Engineer: The target is a bacterial cytidine deaminase: MEISEIDLQLVKAAFKALENSYSPYSRFKVGAAVRSIDGSVFTGCNVENASYGLTICAERNAVYNMVTEGKSKIEAVAVVVDGGKIVTPCGACRQVIREFADDDCPIICSSGGDFHIFRLGQLLPDSFNPSSLQ

The starting nanobody, numbered sequentially along its chain, is: QVKLQESGGGLVQPGGSLRLSCASSVPLSSFPIMGWYRQAPGKQRELVAGISGSGITAYADSVKGRFTISRDDAKNTVFLQMNSLTTEDTAVYYCNADRLTGGRLYEYWGQGTQVTVSS

Folding the sequences together gives this model.
Amino acid sequence: MEISEIDLQLVKAAFKALENSYSPYSRFKVGAAVRSIDGSVFTGCNVENASYGLTICAERNAVYNMVTEGKSKIEAVAVVVDGGKIVTPCGACRQVIREFADDDCPIICSSGGDFHIFRLGQLLPDSFNPSSLQ
Amino acid sequence: QVKLQESGGGLVQPGGSLRLSCASSVPLSSFPIMGWYRQAPGKQRELVAGISGSGITAYADSVKGRFTISRDDAKNTVFLQMNSLTTEDTAVYYCNADRLTGGRLYEYWGQGTQVTVSS
Repeated sequence: MEISEIDLQLVKAAFKALENSYSPYSRFKVGAAVRSIDGSVFTGCNVENASYGLTICAERNAVYNMVTEGKSKIEAVAVVVDGGKIVTPCGACRQVIREFADDDCPIICSSGGDFHIFRLGQLLPDSFNPSSLQ
Repeated sequence: QVKLQESGGGLVQPGGSLRLSCASSVPLSSFPIMGWYRQAPGKQRELVAGISGSGITAYADSVKGRFTISRDDAKNTVFLQMNSLTTEDTAVYYCNADRLTGGRLYEYWGQGTQVTVSS
């Protein structure tokens, strides 16, 4: 399987963002990057809270940074973890991504040893989305 | 200590082929992404090709269809097969790998191997 050079750069941006993870409770560092359709890249890392329900995942932070900068259409997402198995986005993060992305959106997931590509529609089939409210 | 060693460069005529090798002192499974970069005189270093552990590849537009990146995990080696070479491919080619350990990103580079395409 082949990816574009800009998707590889997106994965590298996610690795860089991971370095800033605030994860003292799980010690599980996650980085994420989103590319909007205009080519702009926005990053995030997981930010844990002592009240665990207030923890914000890397993917959601990256998407929120995109929206704060006035962009609302996702072309691609990268999610990376420090070691271990490749991890896909949690269900909440899949739904947040879906608000701004189509089923075709590549979700590139990586660990310290490899990466795999999923499509958003594979990870969140038949999703609730903006058209569901019309 | 991670060490990357390139080989296989040299002088070749336009239209010719070369195969570059990058031997790693550690298992290739240590790197989510390995690849090749090149730098021509007076130009910035640029990505040529990348490969993941599962065989996902990326290529610069200028080399698509002519170059093929591959890996042999048993030999701890990444290869770049370069076909249909032109003078524009003349550069120093560098092997690169990134490693994420302890929450830090470490970059490793080889010393480079010269590829010269000239009649």

Analyst: All structures and binding effects here are computed predictions, not measurements.

Engineer: Would editing the binder's isoleucine 33 to valine and leucine 100 to serine hurt its grip?

Analyst: Yes, it is predicted to weaken binding. In CDR1, Val33 keeps the target's Leu8 and Phe115 but no longer reaches Lys12. In CDR3, Ser100 keeps target Phe15 and hydrogen-bonds to Asp82, but loses Leu18. New polar contacts apparently don't repay the lost packing.

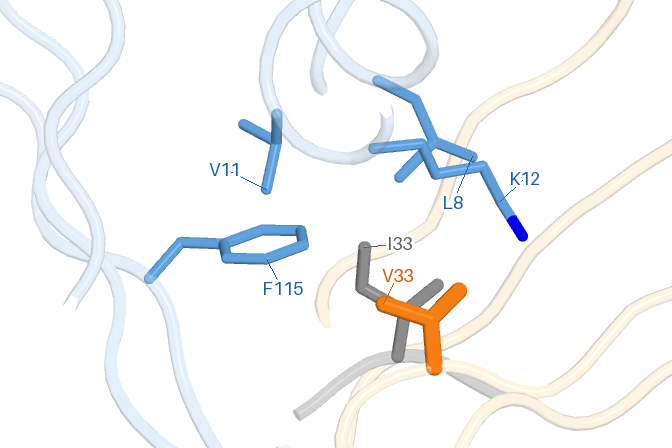
Isoleucine 33 to valine, with the old side chain gray, the new one orange, and target Leu8, Val11, Lys12 and Phe115 blue. Here and below, any dashes link polar atoms that lie close in one sampled model; only those that persist from model to model count as bonds in the text.

Engineer: Would serine 52 to tyrosine with arginine 104 to asparagine make the binder better?

Analyst: Probably not; it looks worse. In CDR2, Ser52 rests on target Phe115, and tyrosine adds Leu8, Gly113 and Asp114. However, binder Ile33 loses Phe115, so the ring may crowd its neighbour. Position 104 only grazes target Glu19 either way.

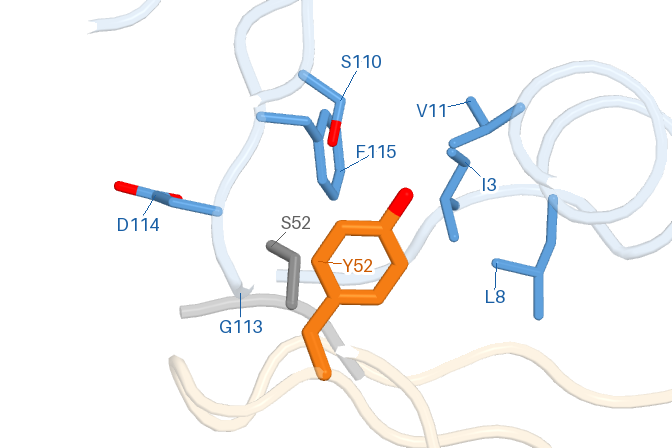
Serine 52 to tyrosine, with target Leu8, Gly113, Asp114 and Phe115.

Engineer: Tighter or looser binding after glycine 55 to histidine?

Analyst: Neither, really, in the prediction. Both residues merely brush target Met1, so the added ring seems to find little to hold.

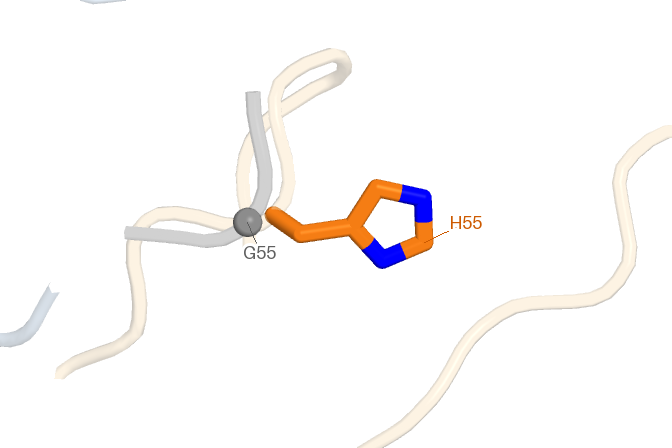
Glycine 55 to histidine, with no target residue close enough to draw.

Engineer: Suppose we edit glycine 55 to glutamine and leucine 105 to tyrosine. Would this be a poorer binder?

Analyst: No, a better one is predicted, and it replaces the start as the working design. In CDR3, Tyr105 keeps leucine's contact with target Phe15 and its backbone hydrogen bond to Glu19, and adds Lys16, whose long carbon chain suits an aromatic ring. Gln55 still hardly meets target Met1. Tyrosine looks the likelier contributor, though the edits aren't separated.

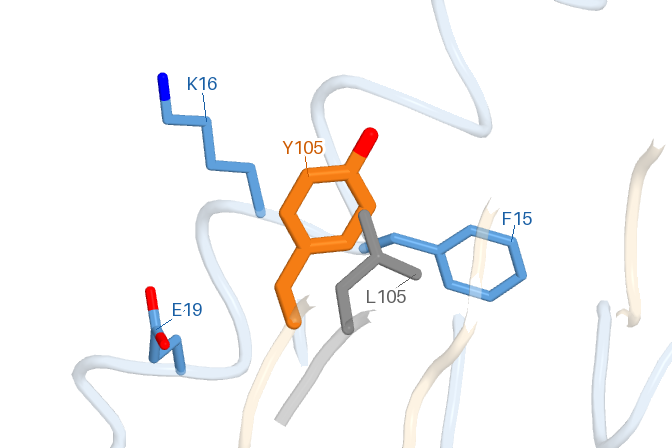
Leucine 105 to tyrosine, with target Phe15, Lys16 and Glu19.

Engineer: Does binding rise after glycine 53 to serine?

Analyst: Yes, predicted binding rises, and the working design takes Ser53. The contacts don't explain why. Position 53 loses its backbone hydrogen bond with target Gly113, and binder Ser54 also loses hydrogen bonds, while binder Ser52 and Leu47 gain packing on target Gly113 and Gln9, respectively.

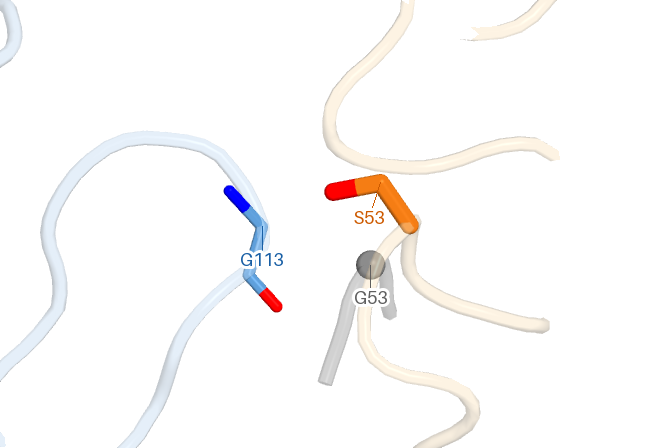
Glycine 53 to serine, with target Gly113.

Engineer: Would the variant with isoleucine 33 to tryptophan and tyrosine 105 to serine hurt the grip?

Analyst: Yes, it is expected to weaken binding greatly. Trp33 keeps target Leu8 and Phe115 but trades Phe15 for Lys12. Ser105 hydrogen-bonds to target Glu19 but gives up the ring's packing against Phe15, Lys16 and Glu19. Both positions let go of Phe15, which may explain the size of the drop.

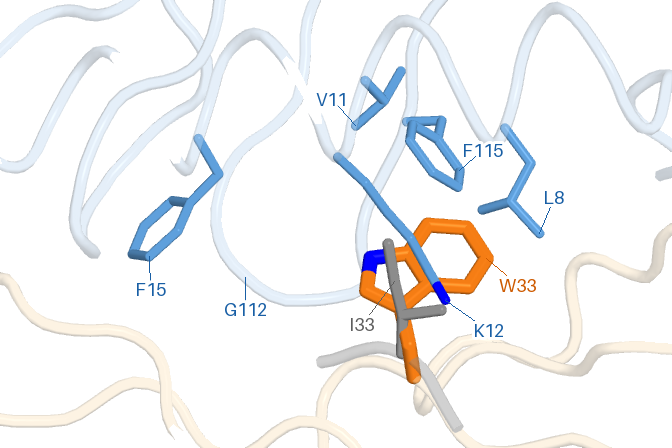
Isoleucine 33 to tryptophan, with target Leu8, Lys12, Phe15 and Phe115.

Engineer: Would isoleucine 56 to arginine make the binder better?

Analyst: Probably not; it looks worse. Ile56, in CDR2, nestles among target Met1, Ile3 and Phe115. Arginine gains a hydrogen bond to the Phe115 backbone but loses Ile3. This greasy patch seems to prefer a branched hydrocarbon to a long, charged side chain.

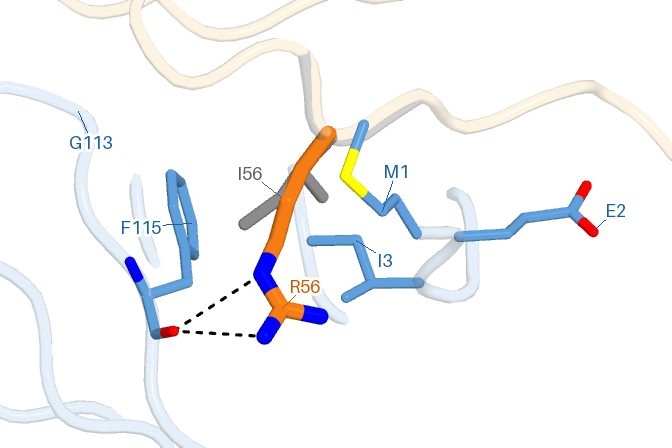
Isoleucine 56 to arginine, with target Met1, Ile3 and Phe115.

Engineer: Tighter or looser after leucine 100 to threonine and glycine 103 to valine?

Analyst: Looser, by the prediction. Thr100 keeps target Phe15 and hydrogen-bonds to Asp82 but, like serine, loses Leu18. Further along CDR3, Val103 meets target Lys29 and drops glycine's backbone hydrogen bond to Asp82. Either edit could be responsible.

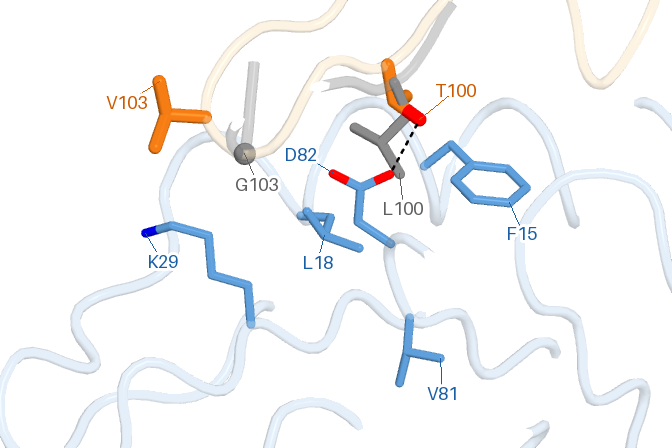
Leucine 100 to threonine and glycine 103 to valine, with target Phe15, Leu18, Lys29 and Asp82.

Engineer: Suppose glycine 103 to leucine is the only edit. Would the binder be poorer?

Analyst: Yes, a poorer one is predicted. Leu103 also exchanges the backbone bond to target Asp82 for contact with Lys29, and here the cost belongs to this edit alone. Glycine's small size and flexibility may allow a loop shape that larger residues disturb.

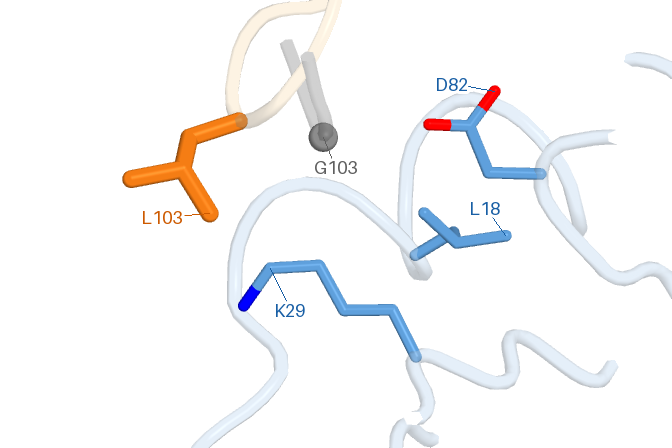
Glycine 103 to leucine, with target Leu18, Lys29 and Asp82.

Engineer: Does binding rise after threonine 57 to serine and glycine 103 to phenylalanine?

Analyst: No, computed binding falls. In CDR2, Ser57 preserves the hydrogen bonds with target Met1 and Ile3, which run backbone to backbone. Phe103 repeats the exchange of target Asp82 for Lys29, making it the likelier cause.

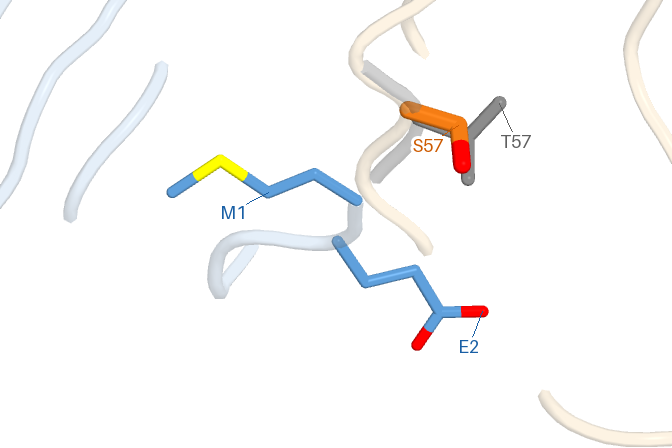
Threonine 57 to serine, with target Met1 and Glu2.

Engineer: Would proline 32 to leucine with isoleucine 56 to valine hurt the grip?

Analyst: No, it is predicted to improve it, and both edits join the working design. In CDR1, Leu32 keeps proline's contact with target Gly112 and adds Phe15, a good partner for a hydrocarbon. Val56 still spans target Met1, Ile3 and Phe115. Binder Ser53 and Ser54 gain hydrogen bonds to target Gly112 and Asp114, respectively, though binder Ile33 slips off Phe15 and Phe115. Neither edit can take sole credit.

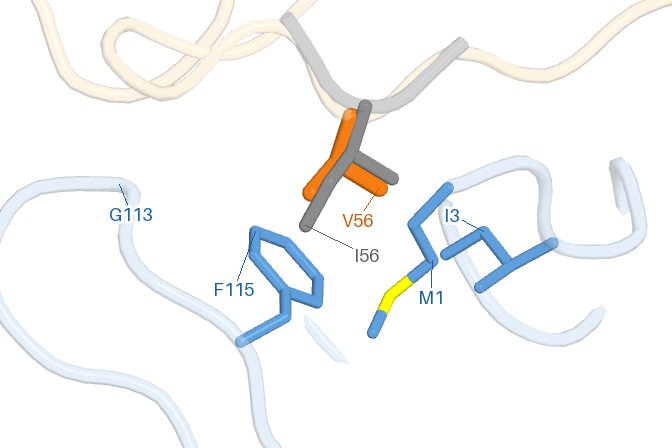
Isoleucine 56 to valine, with target Met1, Ile3, Gly113 and Phe115.

Engineer: Would leucine 100 to tyrosine and glycine 103 to histidine make the binder better?

Analyst: Probably not; it looks worse. Tyr100 retains leucine's partners and adds hydrogen bonds to the target backbone at Phe15 and Glu19. Gly103 now only skims the target, whereas His103 leans on target Lys29. The richer contacts don't explain the decline, though it fits the earlier variants with bulk at 103.

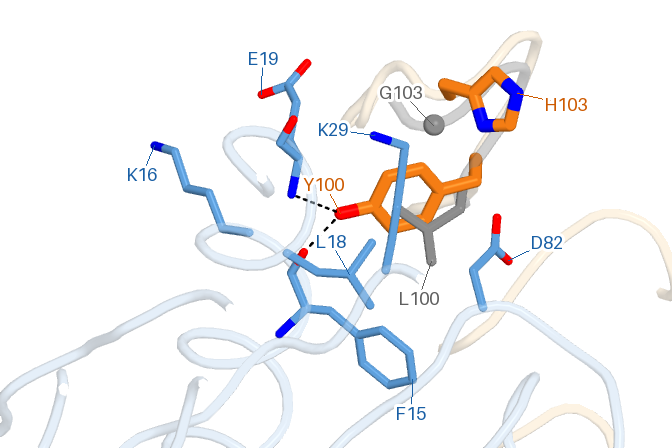
Leucine 100 to tyrosine and glycine 103 to histidine, with target Phe15, Leu18, Glu19, Lys29 and Asp82.

Engineer: Tighter or looser after serine 54 to tyrosine and tyrosine 105 to glutamine?

Analyst: Looser, as modelled. Tyr54 lies along the target's Gly112 to Asp114 stretch but lacks serine's hydrogen bonds there. Gln105 keeps target Lys16 and the backbone bond to Glu19 but leaves Phe15. Binder Glu107 also loses its salt bridge to target Lys12. Any of these losses could matter.

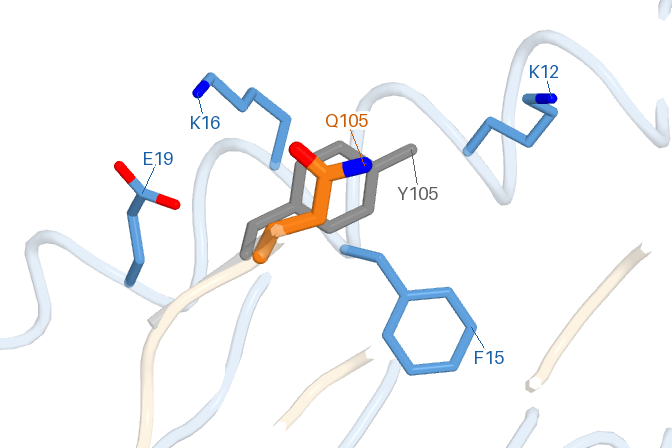
Tyrosine 105 to glutamine, with target Lys12, Phe15, Lys16 and Glu19.

Engineer: Suppose we edit serine 52 to aspartate and aspartate 98 to isoleucine. Would the binder be poorer?

Analyst: No, it is predicted to be about as good, and the working design stays. Asp52 largely disengages, losing serine's hydrogen bond to target Gly113. In CDR3, Ile98 replaces a salt bridge to target Lys12 with packing against Lys12 and Phe15, while binder Tyr37 gains a hydrogen bond to that lysine. Gains and losses may cancel.

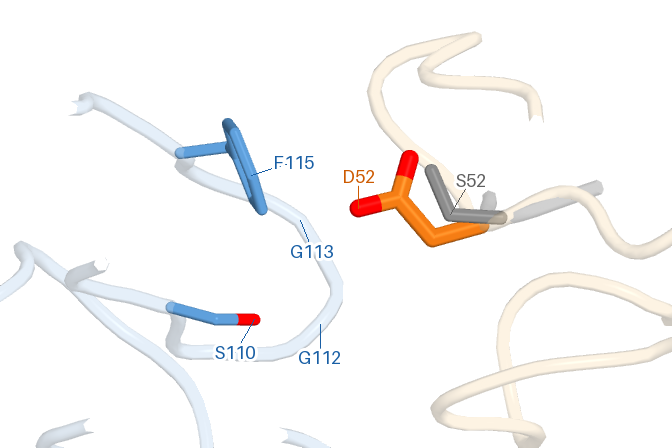
Serine 52 to aspartate, with target Ser110, Gly112, Gly113 and Phe115.

Engineer: Does binding rise after isoleucine 33 to valine and valine 56 to serine?

Analyst: No, it is expected to fall. Val33 again stops short of target Lys12, and Ser56, like arginine, loses target Ile3. Both edits remove hydrocarbon from the interface, a plausible cost that can't be divided between them.

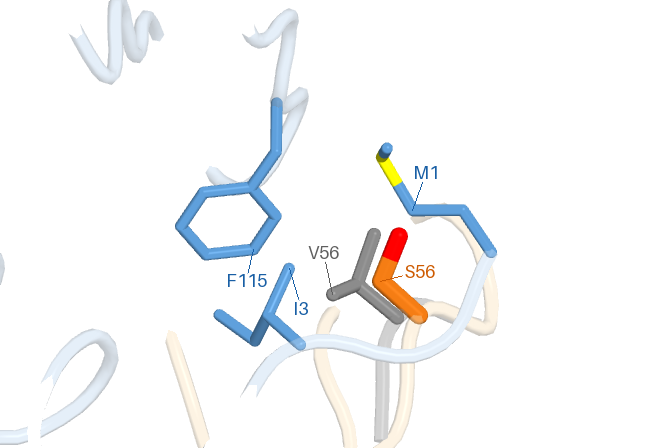
Valine 56 to serine, with target Met1, Ile3 and Phe115.

Engineer: Would serine 52 to alanine with tyrosine 105 to leucine hurt the grip?

Analyst: Yes, modelled binding weakens. Ala52 keeps its packing but has no hydroxyl to bond with target Gly113, and binder Ser53 and Ser54 lose their bonds to target Gly112 and Asp114, though others form. Leu105 reaches the same residues as tyrosine. The cause could be the rearranged CDR2 bonds or leucine's smaller surface.

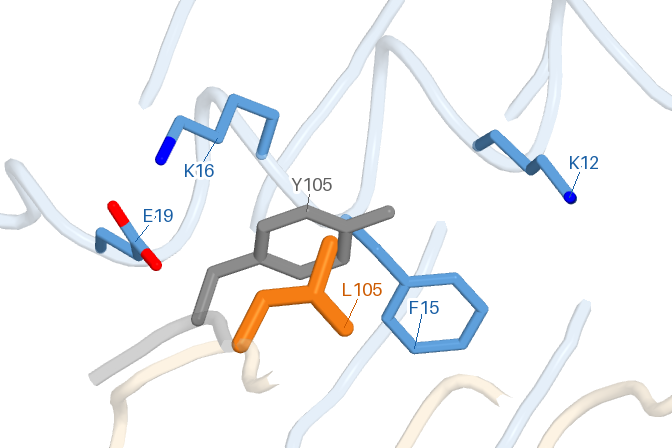
Tyrosine 105 to leucine, with target Lys12, Phe15, Lys16 and Glu19.

Engineer: Would tyrosine 59 to lysine make the binder better?

Analyst: Probably not; it looks unchanged, so the edit isn't kept. Tyr59, in CDR2, rests against target Glu2. Lysine only grazes Glu2, Ile3 and Glu5, with no salt bridge despite the opposite charges. The ring's contact seems dispensable.

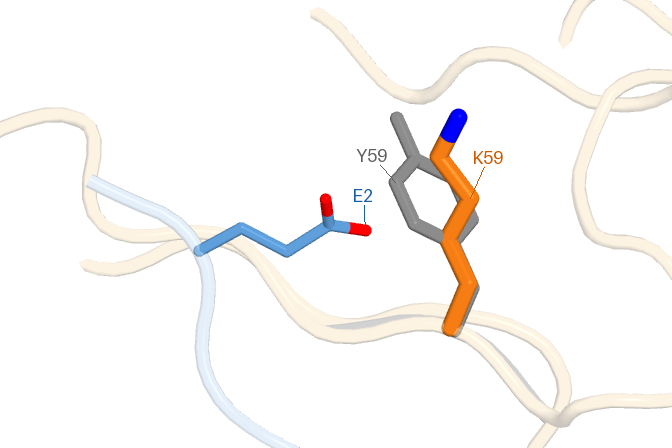
Tyrosine 59 to lysine, with target Glu2.

Engineer: Which design is best overall?

Analyst: The working design, carrying proline 32 to leucine, glycine 53 to serine, glycine 55 to glutamine, isoleucine 56 to valine and leucine 105 to tyrosine. It is predicted to bind far better than the start, with a confidently modelled interface.

Its sequence is: QVKLQESGGGLVQPGGSLRLSCASSVPLSSFLIMGWYRQAPGKQRELVAGISSSQVTAYADSVKGRFTISRDDAKNTVFLQMNSLTTEDTAVYYCNADRLTGGRYYEYWGQGTQVTVSS

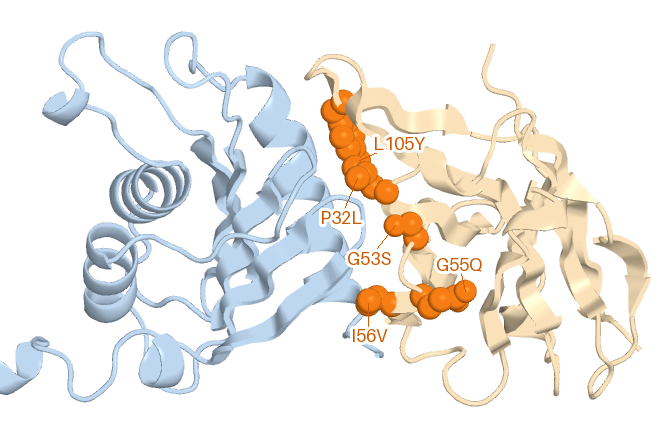
The whole final complex, with the target pale blue, the binder pale orange and side chains that differ from the start as orange spheres.

Engineer: What does this target want from a binder?

Analyst: The predictions favor hydrophobic cover on the target helix around Phe15, from binder Leu32, Ile33, Leu100 and aromatic Tyr105. Target Lys12 takes polar and acidic partners in binder Asn96, Asp98 and Glu107, although the Asp98 salt bridge looks replaceable.

In CDR2, they favor valine or isoleucine at 56 against target Met1, Ile3 and Phe115, backbone pairing at 57, and serines at 52 to 54 for hydrogen bonds along target Gly112 to Asp114. Binder positions 55 and 59 appear tolerant.

They disfavor replacing the binder's Gly103 with anything bulky, or putting a polar or charged residue at 56. Less certainly, because the edits come in pairs, they disfavor resizing Ile33, small polar residues at 100, tyrosine at 52 or 54, and removing the ring at 105.